Fitting a nanobody to a bacterial KH domain

A protein surface that mixes charged and oily groups is an awkward thing to bind. Covering a charge costs it some of its water, while a hydrophobic patch rewards only a partner of suitable shape. The site on this KH domain-containing protein from a Granulicella bacterium posed both problems, with arginines and isoleucines on its helices and acidic residues along and just beyond a neighboring strand.

The target sequence: MEHSKDIADAITTLIKLMVDHPEGVRVECVPITDGSSLRISVDAADIGKVIGKQGRTARSLRILVTAMGMASKQRISLDIQE

The starting binder, a 116-residue nanobody: EVQLVESGGGLVQAGGSLRLSCAASGSISSIDKMGWYRQAPGKQRVVVASIYSDGDPYYSNSVKGRFTISRDNAKNTVYLQMNSLKPEDTAVYYCWLETVFGREYWGQGTQVTVSS

Here is the predicted structure of the unmutated complex.
């Protein structure tokens, strides 16, 4: 299993704990130059929980996946679907 | 749609200063990070400086202490004050931003030329 799959699974678990509708959480790995993009979908009612006030929750998630990607020498980004 | 418009580039003598500006317009979801990249002839595009919406800046080692990044959140505008310019700073400078959703947008670039 690719290291990016493990990161996607970890992020999926985190997001499910943050939202009212965990059954609506989807995380897809999409290849990009030098790594992967994690495309995140959640229930429309939960978008605000994932973004957070002034985007600070989304920023924290991006910092975490960037750190995880550095450990595996991959570029990992987050693309939150509206 | 989001549009980024750079200004302030030009020709300057070594040791001189320039101030770049970039205004973002259009249907912009919340902007998280704005900044500047540059690409010298035959080189890869590399980060120069960036700044979060709360004012937390980053500088590449090659410009630290000489360049200052700032932003005006009310105007969705980022600035780069470039002091003590060197011929090595000659490049096309690109404005860039990233939204809280992770969408990236790029300007068309502005040429900065530093003569010795």

All structures and binding effects described here were predicted by computer, and none was measured in a lab. Residues are numbered sequentially along each chain, without an antibody numbering scheme.

In the starting model, the binder surrounded the target's helical R59 with D32 from CDR1 and Y52, S53 and D54 from CDR2. Its CDR3 laid V100 and F101 against the target's I51 and nearby residues, hydrogen-bonded to R62 and I80, and paired R103 with the target's D79. Each step mutated the running best and was compared with it.

Step 1. V100I, in CDR3, ranked about level with the starting design and was not kept. Valine had rested against the target's I51 and G55, whereas the larger isoleucine kept G55 but lost I51. The backbone hydrogen bond to the target's R62 survived. Salt bridges appeared elsewhere while the binder's F101 lost some contacts, a reshuffle with no net benefit.

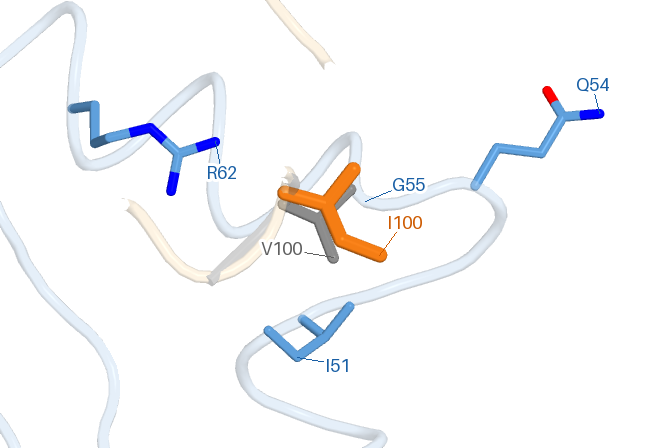
V100I near the target's I51, Q54, G55 and R62, with the old side chain in gray, the new one in orange and target residues in blue. In every panel, a dashed line is a polar contact in that particular model; a bond that most other predictions lack is treated as absent in the text.

Step 2. F101Y was expected neither to help nor to hurt. Tyrosine reproduced this CDR3 phenylalanine's contacts with the target's I47, I51, I80 and E82, along with its backbone hydrogen bonds to R62 and I80. The added hydroxyl seemed to be tolerated without finding a use, and the starting design stayed in place.

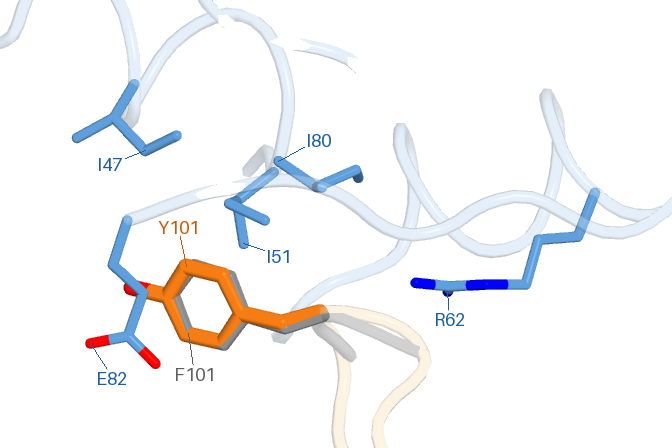
F101Y with the target's I47, I51, R62, I80 and E82.

Step 3. D54T ranked worse than the running best. The CDR2 aspartate had formed a salt bridge with the target's R59, and with threonine there the binder could not be placed reliably. Losing a negative charge beside an arginine was a plausible cause, though threonine's branched shape might also have mattered.

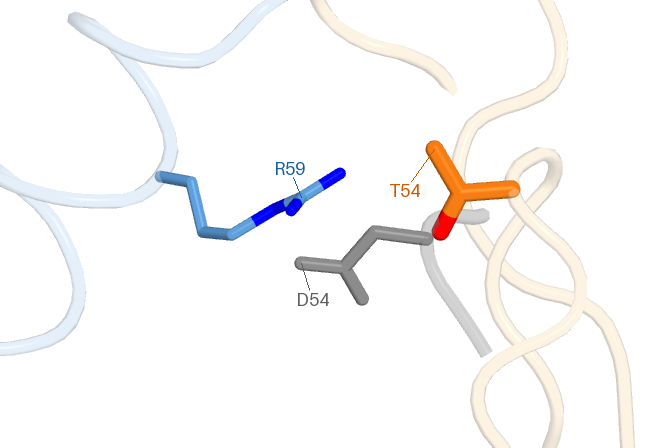
D54T beside the target's R59.

Step 4. D32Y underperformed in silico. This mutation removed the CDR1 salt bridge to the target's R59, and the modeled binding arrangement became uncertain. An aromatic ring can stack against arginine, but here it was apparently a poor substitute for a small carboxylate.

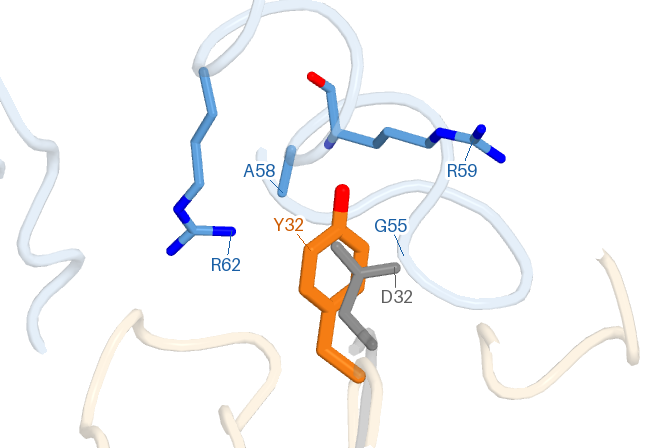
D32Y among the target's G55, A58, R59 and R62.

Step 5. D54N was expected to hurt binding. Asparagine has nearly the shape of aspartate and still forms hydrogen bonds, but it cannot make the salt bridge to the target's R59, and no dependable complex emerged. Together with the threonine result, this suggested that charge was what mattered at position 54.

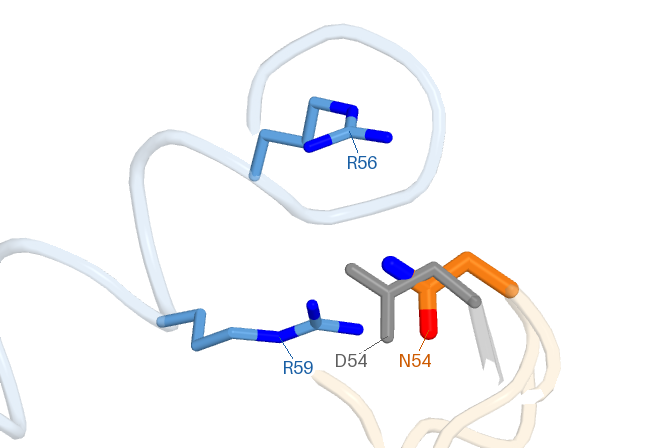
D54N near the target's R56 and R59.

Step 6. D54E outperformed the starting design in silico and became the running best. Glutamate kept the charge and, with an extra methylene, reached the target's R56 as well as R59. Elsewhere, the binder's D32 and E98 gained salt bridges to R62 and its R103 gained one to E82, while F101 lost touch with I47 and R62. Much of that shift had also occurred in step 1 without benefit, so the longer reach of the acid was the likelier explanation.

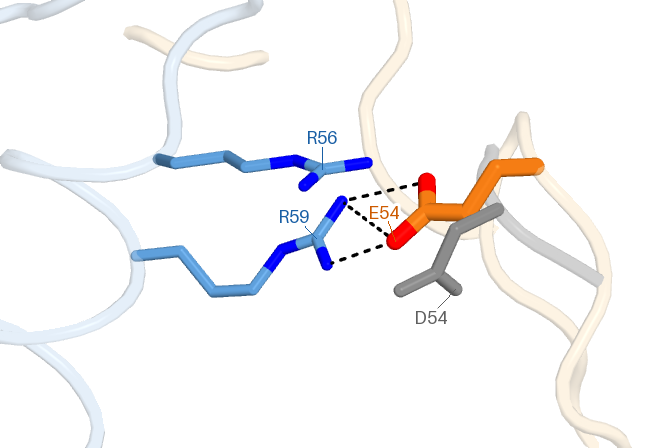
D54E with the target's R56 and R59.

Step 7. Y52W and R103I together ranked far worse. In CDR2, Y52 had lain against the target's R59, and in CDR3, R103 had formed salt bridges with D79 and E82. The variant had no trustworthy docked structure. A bulkier ring, a lost positive charge or both could have been responsible.

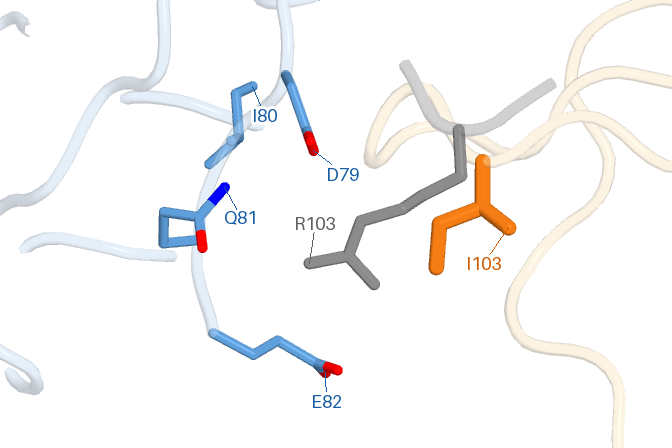
R103I beside the target's D79, I80, Q81 and E82.

Step 8. The CDR3 pair F101D and G102A underperformed badly in silico. F101 had covered the target's I51, I80 and E82, while G102 only grazed R62 and L78, and the variant's position on the target was unresolved. Aspartate would bring a charge to a largely oily patch, and alanine would add bulk close to the target, but their effects could not be separated.

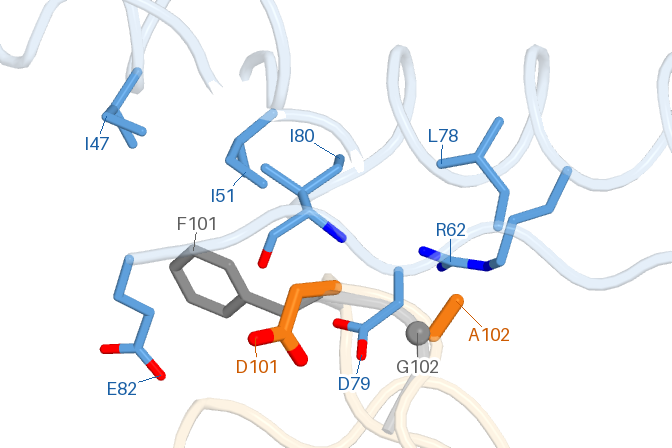
F101D and G102A laid onto the earlier design's pose, near the target's I47, I51, R62, L78, D79, I80 and E82.

Step 9. Combining D32L with F101Y was expected to hurt severely. Leucine removed the acid that now bridged the target's R59 and R62, tyrosine altered the ring beside I51 and I80, and the model no longer settled on a binding mode. Since F101Y had been neutral in the starting design, suspicion fell on D32L, although it was not tested alone.

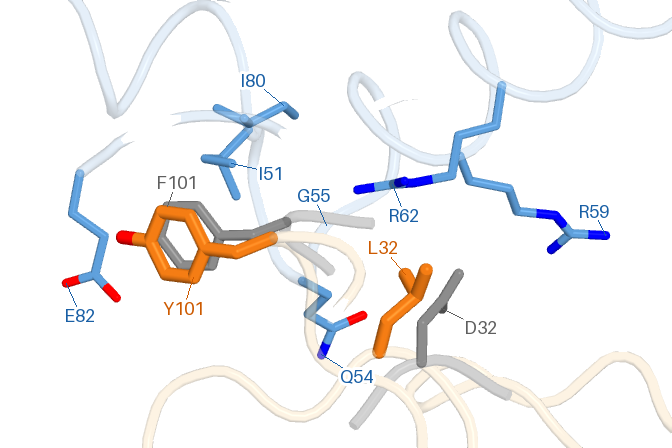
D32L and F101Y with the target's I51, Q54, G55, R59, R62, I80 and E82.

Step 10. On its own, R103L ranked far below the running best. The arginine's salt bridges to the target's D79 and E82 gave way to an ill-defined complex. A branched hydrocarbon probably suited this acidic stretch much less than a long, flexible cation did, which could also account for step 7.

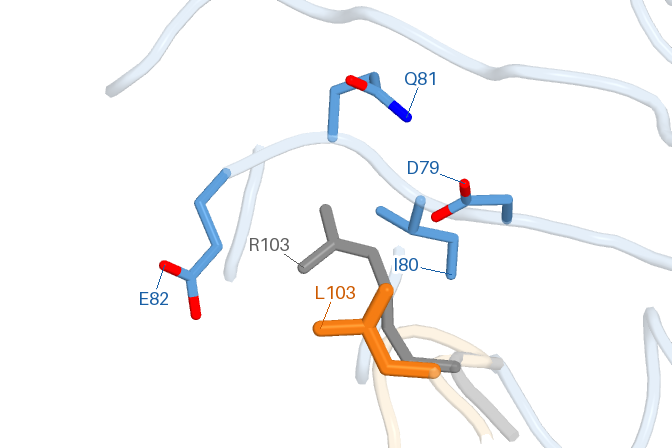
R103L beside the target's D79, I80, Q81 and E82.

Step 11. E98Q ranked better and was carried forward as the running best. The CDR3 glutamate had made a salt bridge with the target's R62, whereas glutamine simply leaned against that arginine. The binder's R103 also lost its bridge to E82. These contacts did not explain the gain, though a neutral amide may have been less costly to bury than an acid.

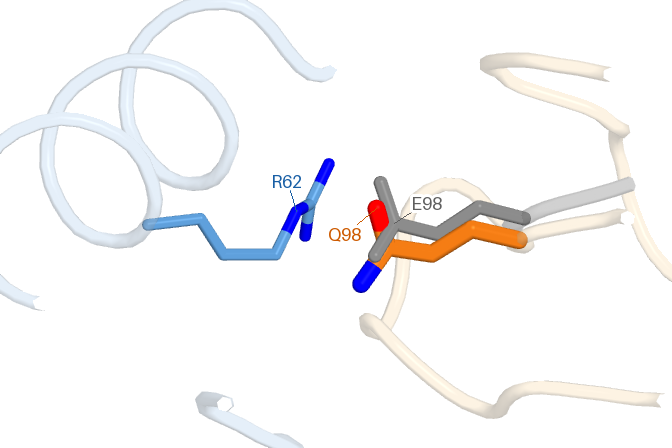
E98Q next to the target's R62.

Step 12. F101V left the ranking essentially unchanged and was not adopted. Valine kept the contact with the target's I51 and the backbone hydrogen bond with I80, but gave up the ring's packing against I80 and E82. A small hydrophobic side chain was apparently enough here.

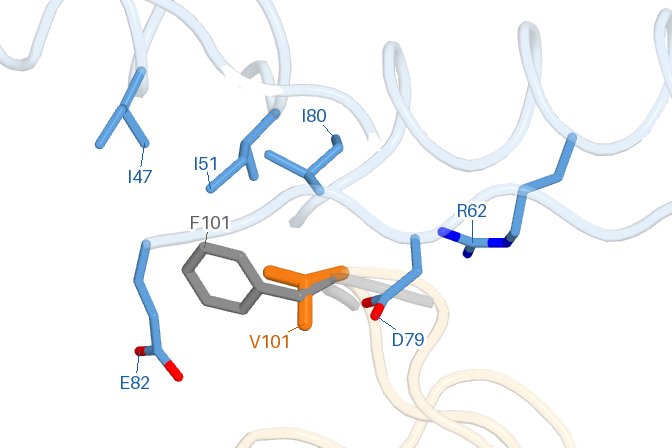
F101V with the target's I47, I51, R62, D79, I80 and E82.

Step 13. G102Q underperformed by a wide margin in silico. The CDR3 glycine had only brushed the target's R62, L78 and D79, yet replacing it left the binder's placement in doubt. Light contact need not mean spare room, and glycine may have let the loop approach closely or bend in a way other residues resist.

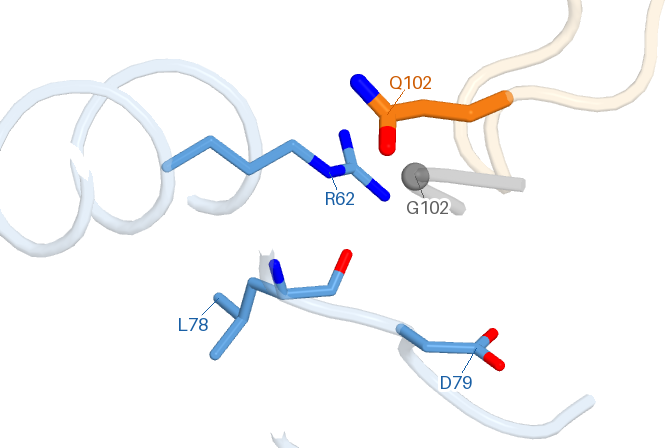
G102Q near the target's R62, L78 and D79.

Step 14. Y52E was expected to hurt a great deal. It offered the target's R59 another acid in place of the tyrosine ring that had rested against it, and no convincing complex resulted. With the binder's D32 and E54 already pairing with that arginine, a flat packing surface was probably worth more than additional charge.

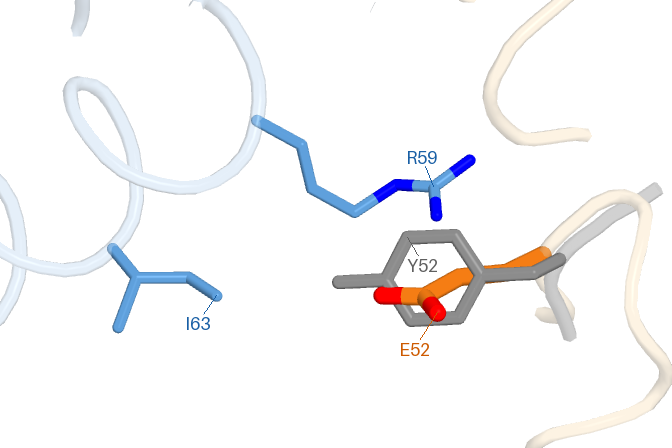
Y52E beside the target's R59 and I63.

Step 15. S30Q with F101V ranked about the same as the running best, and neither was kept. The CDR1 serine had made no lasting contact, and glutamine merely skimmed the target's Q54. Valine replaced the ring against I51 and E82 and preserved the backbone bond with I80. Given step 12, the glutamine appeared to add little.

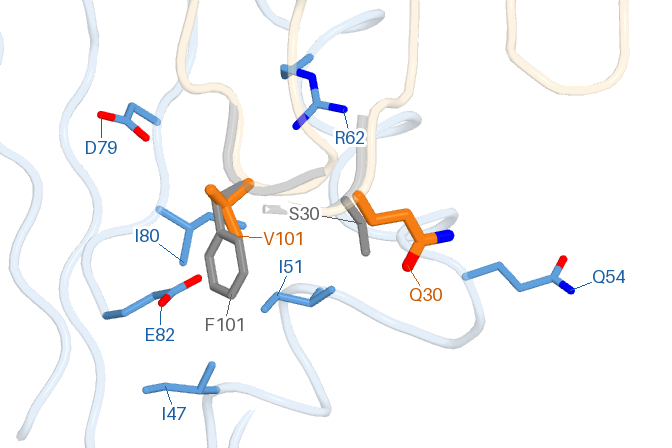
S30Q and F101V with the target's I47, I51, Q54, R62, D79, I80 and E82.

Step 16. E104Y ranked worse. In the running best, this CDR3 glutamate formed a salt bridge with R75 on a target strand, while tyrosine found no steady partner. The binder gained a hydrogen bond from S29 to the target's E82 and packing from V100 and F101 against I51 and I47, but these seemingly did not make up for the lost charge pair.

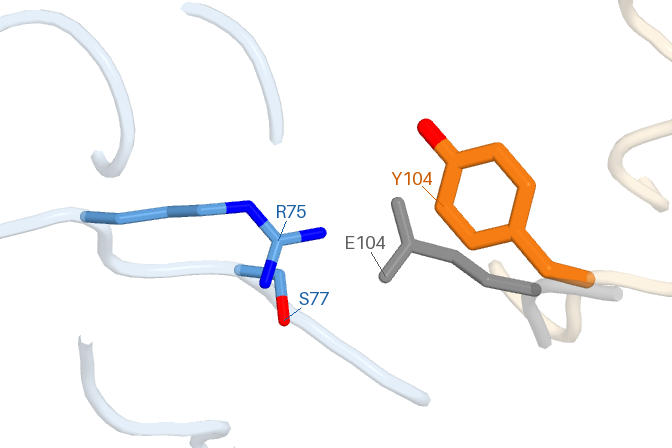
E104Y near the target's R75 and S77.

Step 17. G102T fell far short of the running best in silico. Glycine's faint contacts with the target's R62, L78 and D79 were replaced by an unreliable docking. Threonine is shorter than glutamine, so the difficulty seemed to extend beyond long side chains.

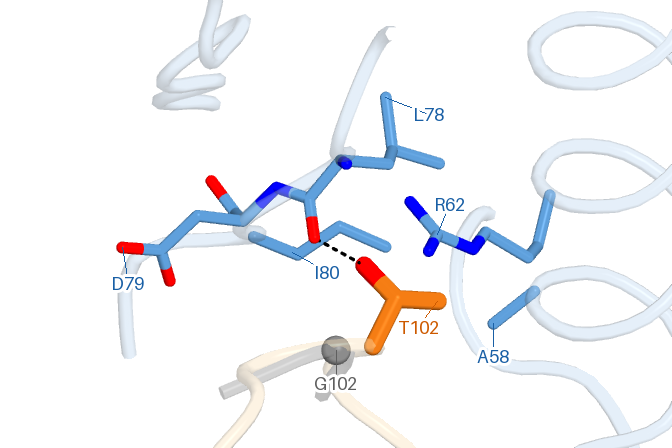
G102T among the target's A58, R62, L78, D79 and I80.

Step 18. G102L also ranked far worse. Leucine might have complemented the target's L78, which glycine just reached, but the complex again could not be modeled with confidence. Polar and nonpolar replacements had now fared alike, pointing to limited space or backbone geometry as the constraint.

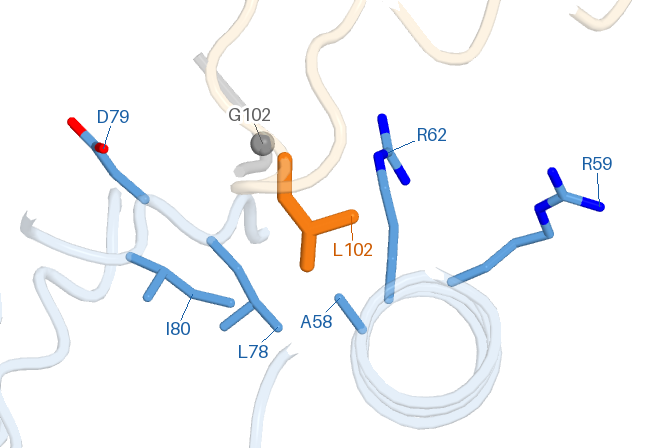
G102L among the target's A58, R59, R62, L78, D79 and I80.

Step 19. T99V with F101V strongly outperformed the running best in silico, and both were kept. In CDR3, T99 had scarcely met the target's R62, but V99 hydrogen-bonded to it through the backbone. V101 lay against I51 and E82, and the backbone pairing with I80 moved from position 101 to G102, which also bonded to R62. The binder's R103 traded its salt bridge with D79 for a backbone hydrogen bond, while D32 lost R62 and V100 lost G55. Because F101V alone had been neutral, T99V appeared decisive, though it may have needed the smaller residue at 101. Replacing its hydroxyl with a methyl plausibly helped the loop reseat along the strand.

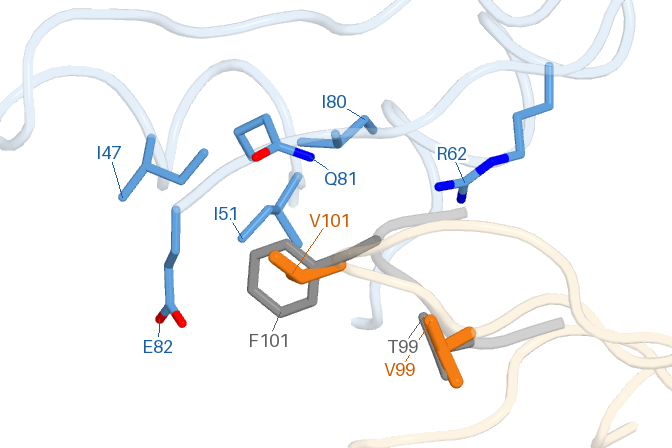
T99V and F101V with the target's I47, I51, R62, I80, Q81 and E82.

The design from step 19 was the best overall. It carried D54E, E98Q, T99V and F101V, ranked far better than the start, and had a confidently predicted interface.

The final sequence: EVQLVESGGGLVQAGGSLRLSCAASGSISSIDKMGWYRQAPGKQRVVVASIYSEGDPYYSNSVKGRFTISRDNAKNTVYLQMNSLKPEDTAVYYCWLQVVVGREYWGQGTQVTVSS

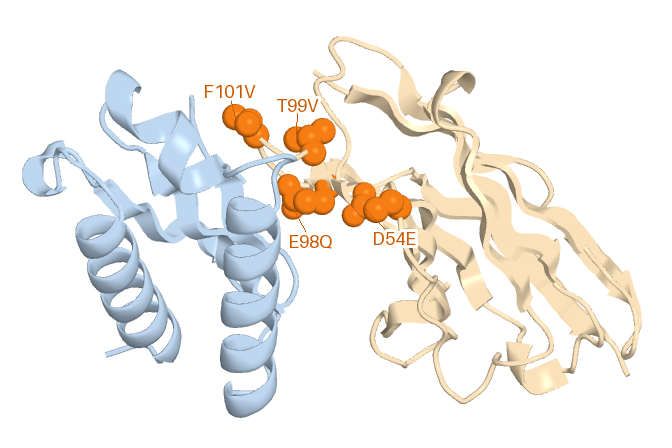
The whole final complex, with the target in pale blue, the binder in pale orange and side chains that differ from the start as orange spheres.

What this target wanted from a binder depended on which arginine was being approached. Around the target's R59, the predictions favored acids at binder positions 32 and 54, with a tyrosine at 52 for packing. Glutamate was preferred at 54, although its extra bridge to R56 did not persist in the final model. The target's R62 was best served by a neutral Q98 and backbone hydrogen bonds from V99, V100 and G102. Its R75 was met by an acid at 104, with the framework's W106 packed alongside.

Along the target's strand and hydrophobic patch, the predictions favored a close CDR3 fit: valine at 99, a hydrophobic residue at 101 against I51, and glycine at 102 pairing with the backbone of I80. Arginine remained the choice at 103 beside D79, even though its final contacts were packing and a backbone bond. The changes to avoid were removing the acids at 32, 54 or 104, swapping the ring at 52 for an acid, putting a branched hydrophobe at 103, and giving position 102 a side chain.